The target was a DUF3859 domain-containing protein from Rhodobacterales: MRRIAGLAILALPVALAAQETVPEAGDYISPALGHFEAGVFCAPPTEGAEPAPDTVAGMTHVVTEAPDFVSHGRSVPAVPGVGFGATTGFKGPFGRDGIEMRVTHPPFPGLGATRQSFETWIGPAADPGITFYQFDHDYELVTGDWVMEAWDGDSLVYRLVFTVVPPELLPDLAGICGYEDLLGMAGPGAMAG

The starting binder was a nanobody, numbered here sequentially along its chain: QVQLQESGGGTVQPGGSLKLSCSAAPEFFSSSYAIGWFRQAPGQEREFVAGIGGKDGNTYYADSVKGRFTISRDNAMNAVYLQMNSVKAEDTAVYYCAAEEYLDGGFGGRGRWYWGQGTQVTVSS

Structure prediction before any mutation:
Amino acid sequence: MRRIAGLAILALPVALAAQETVPEAGDYISPALGHFEAGVFCAPPTEGAEPAPDTVAGMTHVVTEAPDFVSHGRSVPAVPGVGFGATTGFKGPFGRDGIEMRVTHPPFPGLGATRQSFETWIGPAADPGITFYQFDHDYELVTGDWVMEAWDGDSLVYRLVFTVVPPELLPDLAGICGYEDLLGMAGPGAMAG
Amino acid sequence: QVQLQESGGGTVQPGGSLKLSCSAAPEFFSSSYAIGWFRQAPGQEREFVAGIGGKDGNTYYADSVKGRFTISRDNAMNAVYLQMNSVKAEDTAVYYCAAEEYLDGGFGGRGRWYWGQGTQVTVSS
Repeated sequence: MRRIAGLAILALPVALAAQETVPEAGDYISPALGHFEAGVFCAPPTEGAEPAPDTVAGMTHVVTEAPDFVSHGRSVPAVPGVGFGATTGFKGPFGRDGIEMRVTHPPFPGLGATRQSFETWIGPAADPGITFYQFDHDYELVTGDWVMEAWDGDSLVYRLVFTVVPPELLPDLAGICGYEDLLGMAGPGAMAG
Repeated sequence: QVQLQESGGGTVQPGGSLKLSCSAAPEFFSSSYAIGWFRQAPGQEREFVAGIGGKDGNTYYADSVKGRFTISRDNAMNAVYLQMNSVKAEDTAVYYCAAEEYLDGGFGGRGRWYWGQGTQVTVSS
């Protein structure tokens, strides 16, 4: 008795929908994470700011909701109103405080800065939070490799390498956010966590 | 009203059993919070023991206690319990009830964690 036309069930490509969140070859993802998704998104509305003295802007945005990714790739158009980063969460019921985010980027013109950092937290996998960089100011629109690392003390939690490119190389992605229509944001460019 | 209070600590022989209780404010039993137990031995960092996820309701255990300790909760009594069985000398510590507020992807500040005062558990022959 053949009870199954279940060959299609055994090969569930929909069960691999998380392929869009599979790490790229240059990424590092700690096995302590139970949730990981990274890419490019439109900058979310800010709910305020917190001091971050080791950033160029001196602050990070407060965000109450993670935005939807518009790309799961690592290529980022150098356009105001575009952000990139990750939603992450640790295995278990609890998150961890005291996470150091380190961002390494090409030199900002006139300022020369190549590194920024701030303290944040990473939630549990059941309540993943977002940590990202967004382009708020023209001086931030530098092309090249941007490396984002999350550190828990001496333990690397994740590393992401984004490549920021001139917008004309990614015309569809460069236009998707409509950054003028998203100017509900206040404050200078910053990382949020 | 955001207080967590532990009870039930004391001295227990190796291989014995002890049950800890945590009375907590009702909001800590909603889907917005994880709640559970941490412990700290003298000269060591505070470590996770067991917890219940707010959104998923699942129980979680540190490897060092898995199979010996059981976490449970009683939402009608606003209480979380840690049943400690087959205790070992290395279980000697101050046990803390703790809750973490879920932020739904937000950027959290001070007050995301809530801690009880702790209760001493001593495993000695």

The modelled site centred on the target's P93 and F94, cradled by the binder's A34, F38, F48, Y60, E100 and W113. Nearby, CDR3 lay against target W121, and binder K55 formed a salt bridge with target D127. All the structures and outcomes that follow were computed, and none was measured.

We began with D104P/W113F, both in CDR3, which ranked lower than the starting design, our first incumbent. Proline gave up a backbone hydrogen bond to target D127. Phenylalanine still rested on target F94 but, lacking the indole nitrogen, no longer bonded to target D97. Either loss could have mattered.

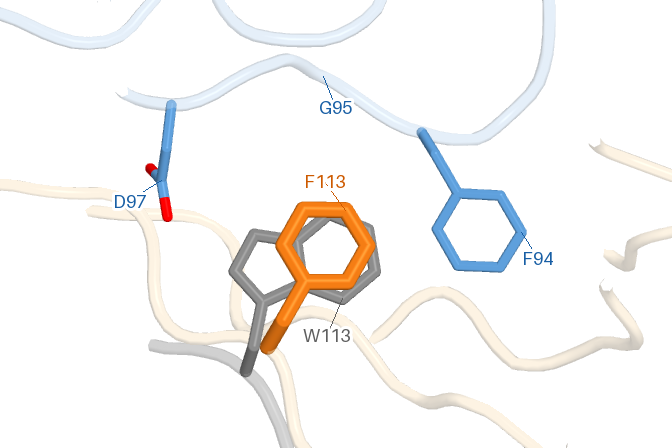
W113F beside target F94, G95 and D97, with the old side chain gray, the new one orange and target residues blue. Only one of the repeated predictions is pictured each time, with dashes for its possible hydrogen bonds; the text counts only contacts that most of the models share.

In round two, Y60L/W113F ranked far lower. In CDR2, leucine covered target G92 and P93 as tyrosine had, while position 113 again lost its bond to target D97. These modest contact changes left the size of the drop unexplained.

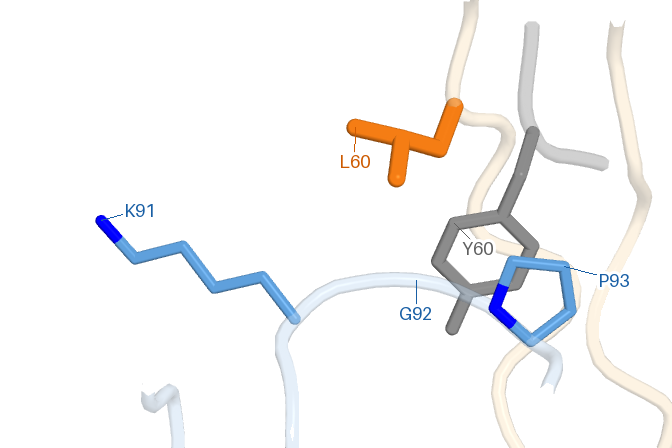
Y60L beside target K91, G92 and P93.

Next came the CDR3 mutation G105R, which ranked lower. Glycine had sat loosely between target stretches T64–A66 and D127–I130. Arginine only brushed target V63, and binder L103 and D104 lost their backbone bonds to target D127, suggesting that it disturbed the loop without finding a charged partner.

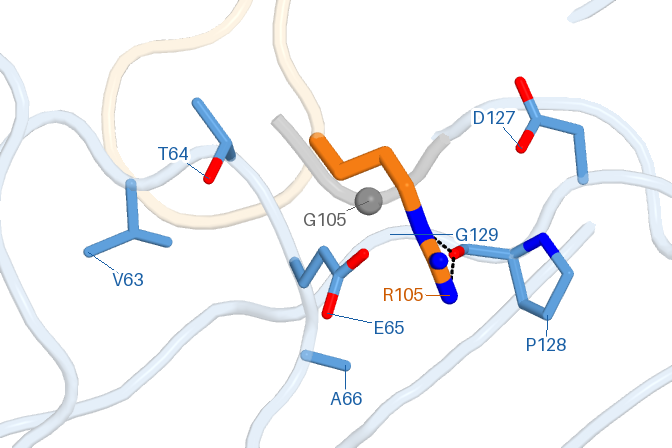
G105R among target V63–A66 and D127–G129.

Y102G/F107Y, also in CDR3, ranked below the incumbent. Removing the ring at 102 cost a hydrogen bond to the backbone of target P93 and contact with target P124. The new tyrosine at 107 reached target F118, I130 and F132, but the backbone bond to target V63 disappeared, as did binder K55's salt bridge.

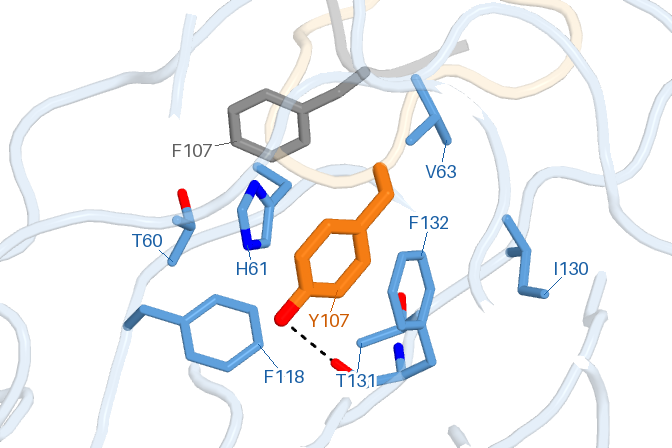
F107Y with target H61, F118, I130 and F132.

Round five, A98N/D104F, ranked far lower. Asparagine put a polar group at the base of CDR3, near the hydrophobic target F94. Phenylalanine lost the backbone bond to target D127 and found little to lean on. Both were plausible costs.

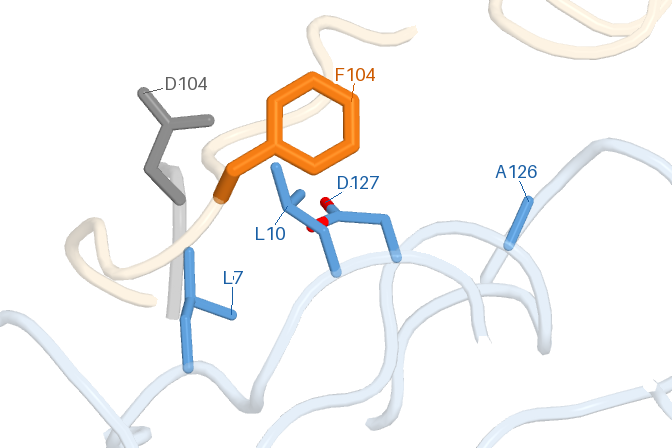
D104F near target L7, L10, A126 and D127.

With Y60K/G108Y, the design ranked far lower. Binder Y60 had lain against target G92 and P93, and G108 in CDR3 had grazed target W121. The variant could not be placed reliably, so there were no new contacts to interpret.

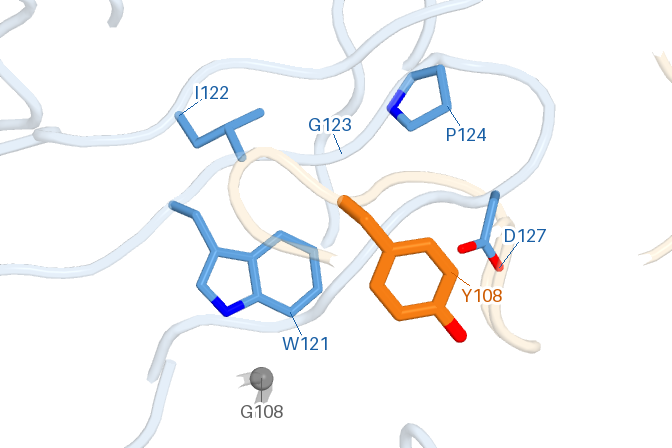
G108Y laid onto the earlier design's pose, near target W121, P124 and D127.

G106M, a single CDR3 mutation, ranked lower. Glycine had skimmed target V63, T64 and W121, while methionine only just reached target I130. Although contacts appeared elsewhere, the loop may have surrendered flexibility for a side chain with little to grip.

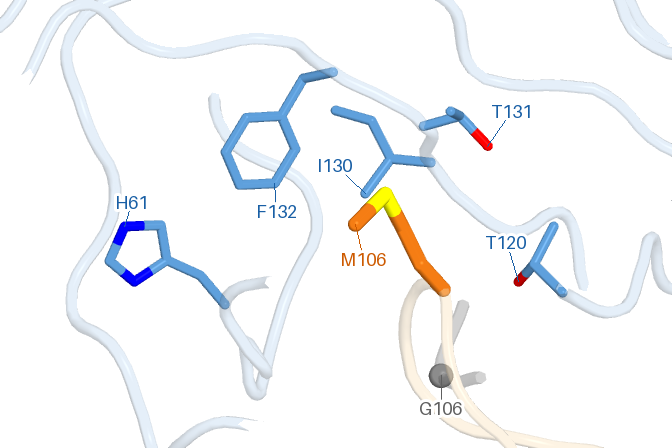
G106M near target H61, T120 and I130, with the old binder laid onto the new pose.

Round eight brought G36D/G108F, which ranked far lower. No trustworthy complex emerged. Binder G36, in CDR1, had sat at the edge of target F94, where a charge would probably be unwelcome, though the ring at 108 could equally have been responsible.

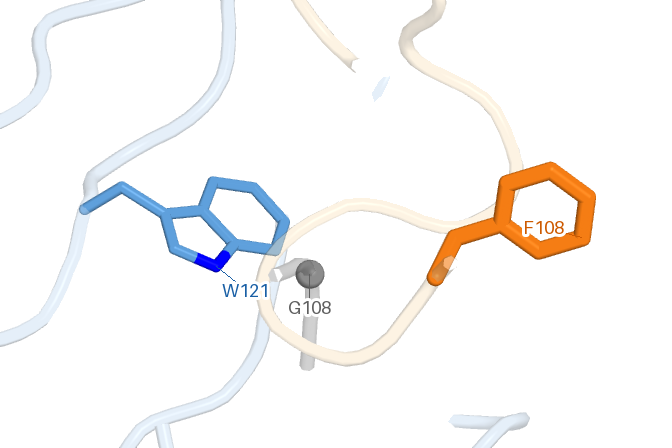
G108F laid onto the earlier design's pose, beside target W121.

The pair I52R/G105R ranked lower. In CDR2, arginine stayed on the fringe of target P93, as isoleucine had. Binder R105 approached target E65 without forming a salt bridge, and its neighbours again lost their backbone bonds to target D127.

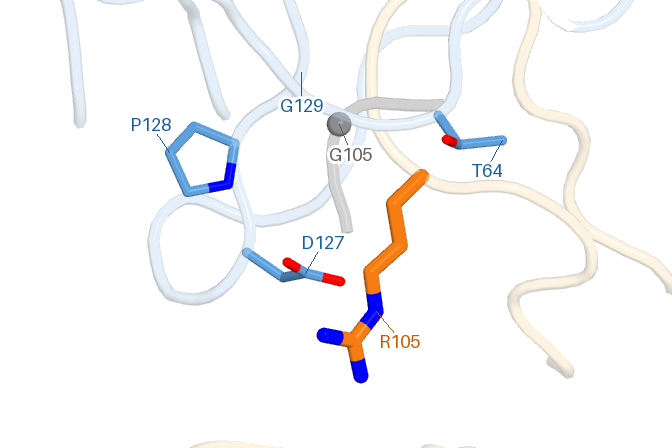
G105R with target T64, D127, P128 and G129.

In round ten, E100Q ranked about level with the incumbent and was not kept. Glutamine preserved this CDR3 position's contact with target F94 and its hydrogen bond to the backbone of target G95, adding contact with target W121. The negative charge therefore seemed dispensable.

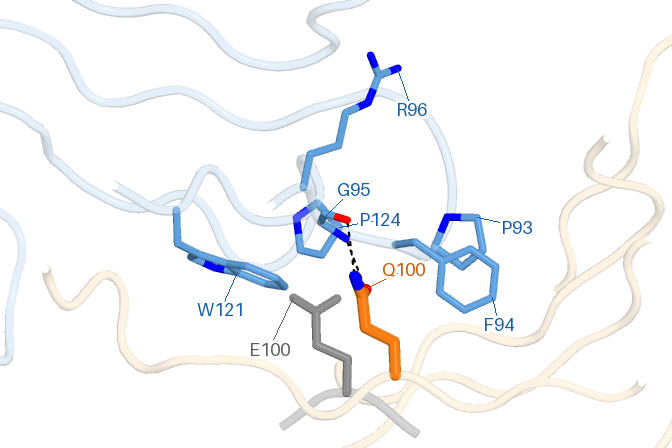
E100Q beside target F94, G95 and W121.

G36F/Y60F followed and ranked far lower. Its placement on the target was too uncertain to read. Position 60 lost only a hydroxyl, whereas position 36 gained a whole ring that may have crowded target F94, but neither mutation was tested alone.

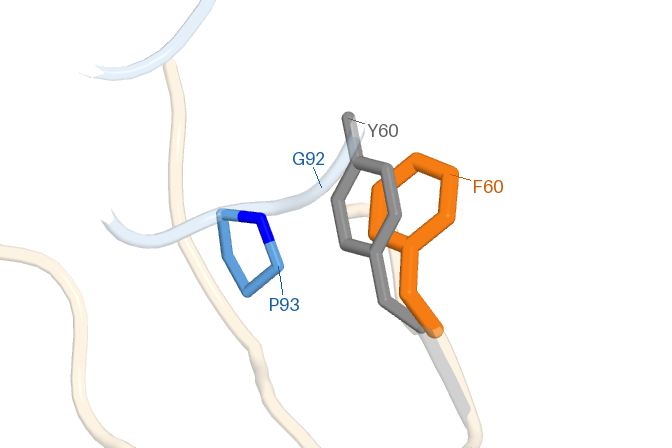
Y60F laid onto the earlier design's pose, beside target G92 and P93.

L103G, in CDR3, ranked higher and became the incumbent. Leucine had rested on target W121 and bonded through its backbone to target D127. Glycine gave up both, and the binder shifted. Its D104 lost a backbone bond to target D127 but also escaped that residue's like charge, while binder D56 met target A126. Added flexibility and reduced repulsion may have outweighed the losses.

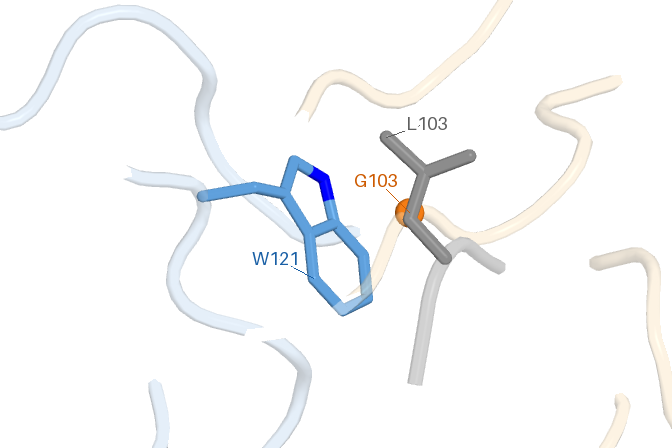
L103G beside target W121, with the old binder laid onto the new pose.

On that background, the CDR3 pair F107P/G111I ranked far lower. In the incumbent, F107 lay along target P51–P53 and F118, with a backbone bond to target E50, and proline kept almost none of this. Isoleucine gained contact with target G95–D97 but lost glycine's backbone bond to D97. The pose moved, perhaps because both mutations restricted the loop.

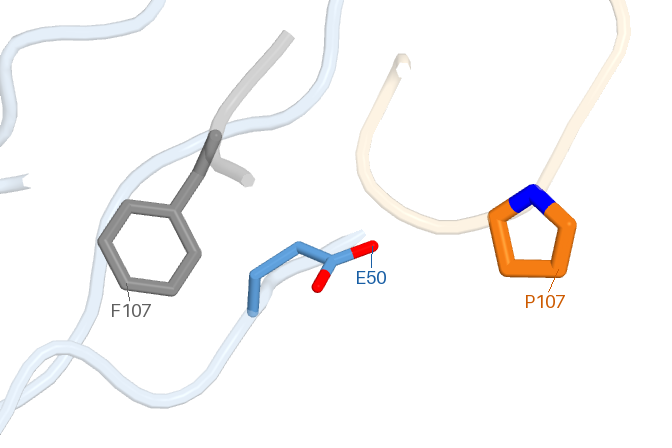
F107P near target E50, with the old binder laid onto the new pose.

Round fourteen, Y102V, ranked lower. Valine still touched target W121 and P124 but could not supply tyrosine's hydrogen bond to the backbone of target P93. The binder shifted, and its G105 and G106 lost their bonds to target T120.

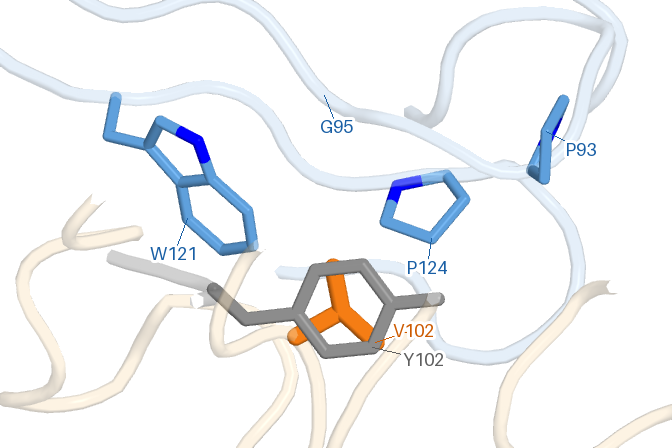
Y102V among target P93, G95, W121 and P124.

Y102I likewise ranked lower. The larger isoleucine kept the same hydrophobic contacts, yet the pose moved and the same bonds to target P93 and T120 vanished. Together, these rounds suggested that tyrosine's reach and hydroxyl mattered beyond simple greasiness.

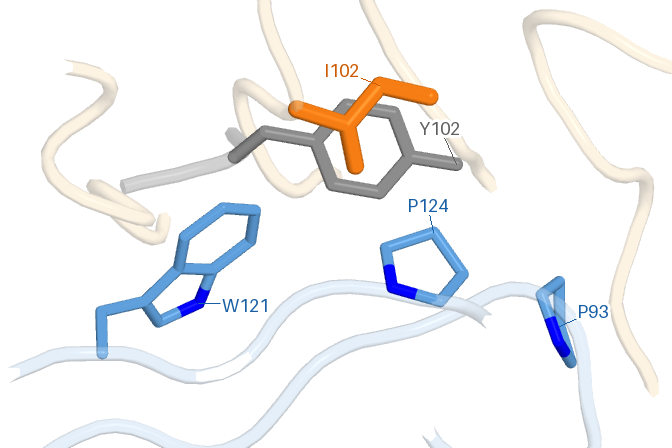
Y102I among target P93, W121 and P124.

Then G53Y/G105R ranked far lower. The CDR2 tyrosine pressed against target P93 and A126, where glycine had made scant contact, and arginine traded a backbone bond to target T120 for contact with target W121. In the shifted pose, binder K55 and D56 lost packing, possibly displaced by the added bulk.

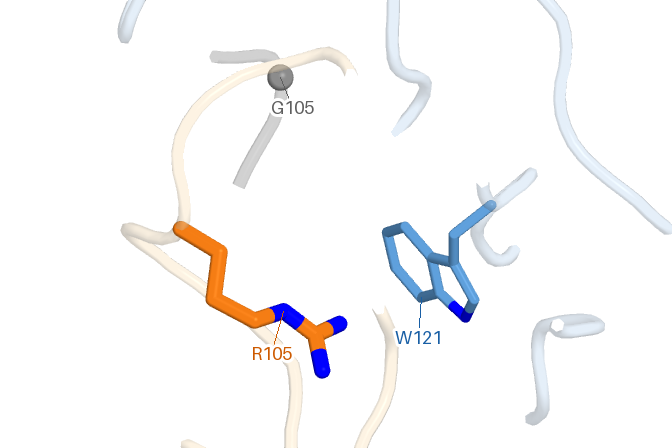
G105R beside target W121, with the old binder laid onto the new pose.

Round seventeen, G105R/F107N, ranked higher and was carried forward with L103G. The pose changed, and arginine now formed salt bridges with target E65 and D127 while pairing its backbone with that of target I130. Asparagine left the target's E50–P53 stretch for T60, F118 and F132, hydrogen bonding to the F132 backbone. The smaller residue may have let arginine reach acidic partners it had missed before, but the two mutations shared the credit.

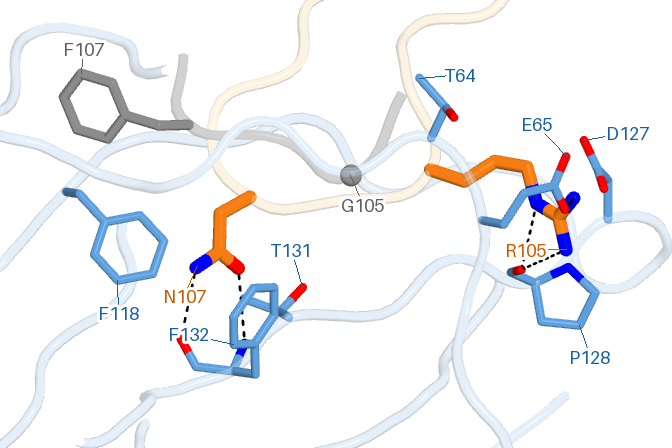
G105R/F107N near target E65, F118, D127 and F132, with the old binder laid onto the new pose.

Against this incumbent, K55S/W113F ranked lower. Serine exchanged the CDR2 salt bridge to target D127 for a hydrogen bond to the backbone of target A126. Phenylalanine stayed on target F94, while binder Y102 lost contact with target W121. The missing charge, the smaller ring or both could have been the cost.

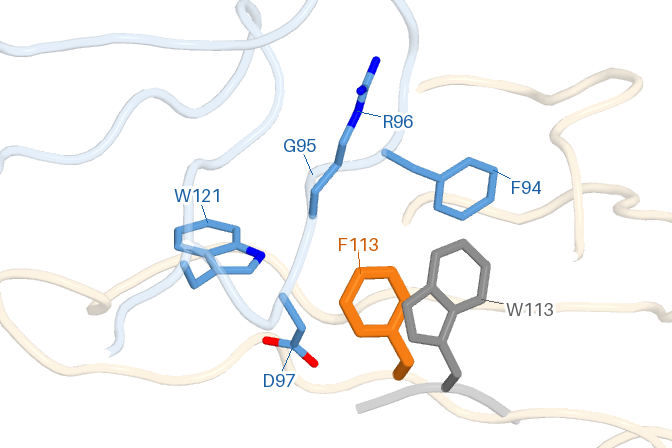
W113F beside target F94, G95, D97 and W121.

The best design overall was L103G/G105R/F107N, which ranked far higher than the start and had a confidently predicted interface: QVQLQESGGGTVQPGGSLKLSCSAAPEFFSSSYAIGWFRQAPGQEREFVAGIGGKDGNTYYADSVKGRFTISRDNAMNAVYLQMNSVKAEDTAVYYCAAEEYGDRGNGGRGRWYWGQGTQVTVSS

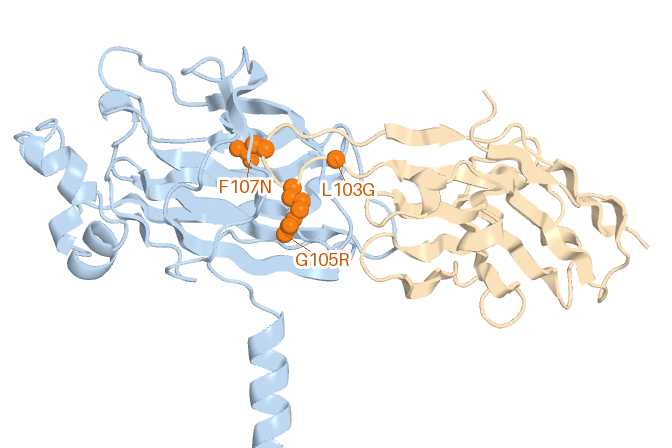
The whole final complex, with the target pale blue, the binder pale orange and side chains that differ from the start as orange spheres.

So what did this target want? The predictions favored a largely hydrophobic cradle for target P93 and F94, built from binder A34, F38, F48, Y60 and W113. They favored tyrosine at binder position 102, and accepted glutamate or glutamine at 100, each bonding to that target loop's backbone. Positive charges at binder 55 and 105 met the target's acidic D127 and E65, although arginine at 105 ranked higher only alongside glycine at 103 and asparagine at 107.

They also favored a glycine-rich CDR3, whose G106, G108, G109 and G111 offered backbone bonds to target T120, W121 and D97, with binder R110 pairing with target E119. The changes to avoid, several seen only in combination, were bulk or charge at binder 36, large side chains at 53, 106, 108 or 111, proline at 104 or 107, and replacement of Y60, Y102 or W113.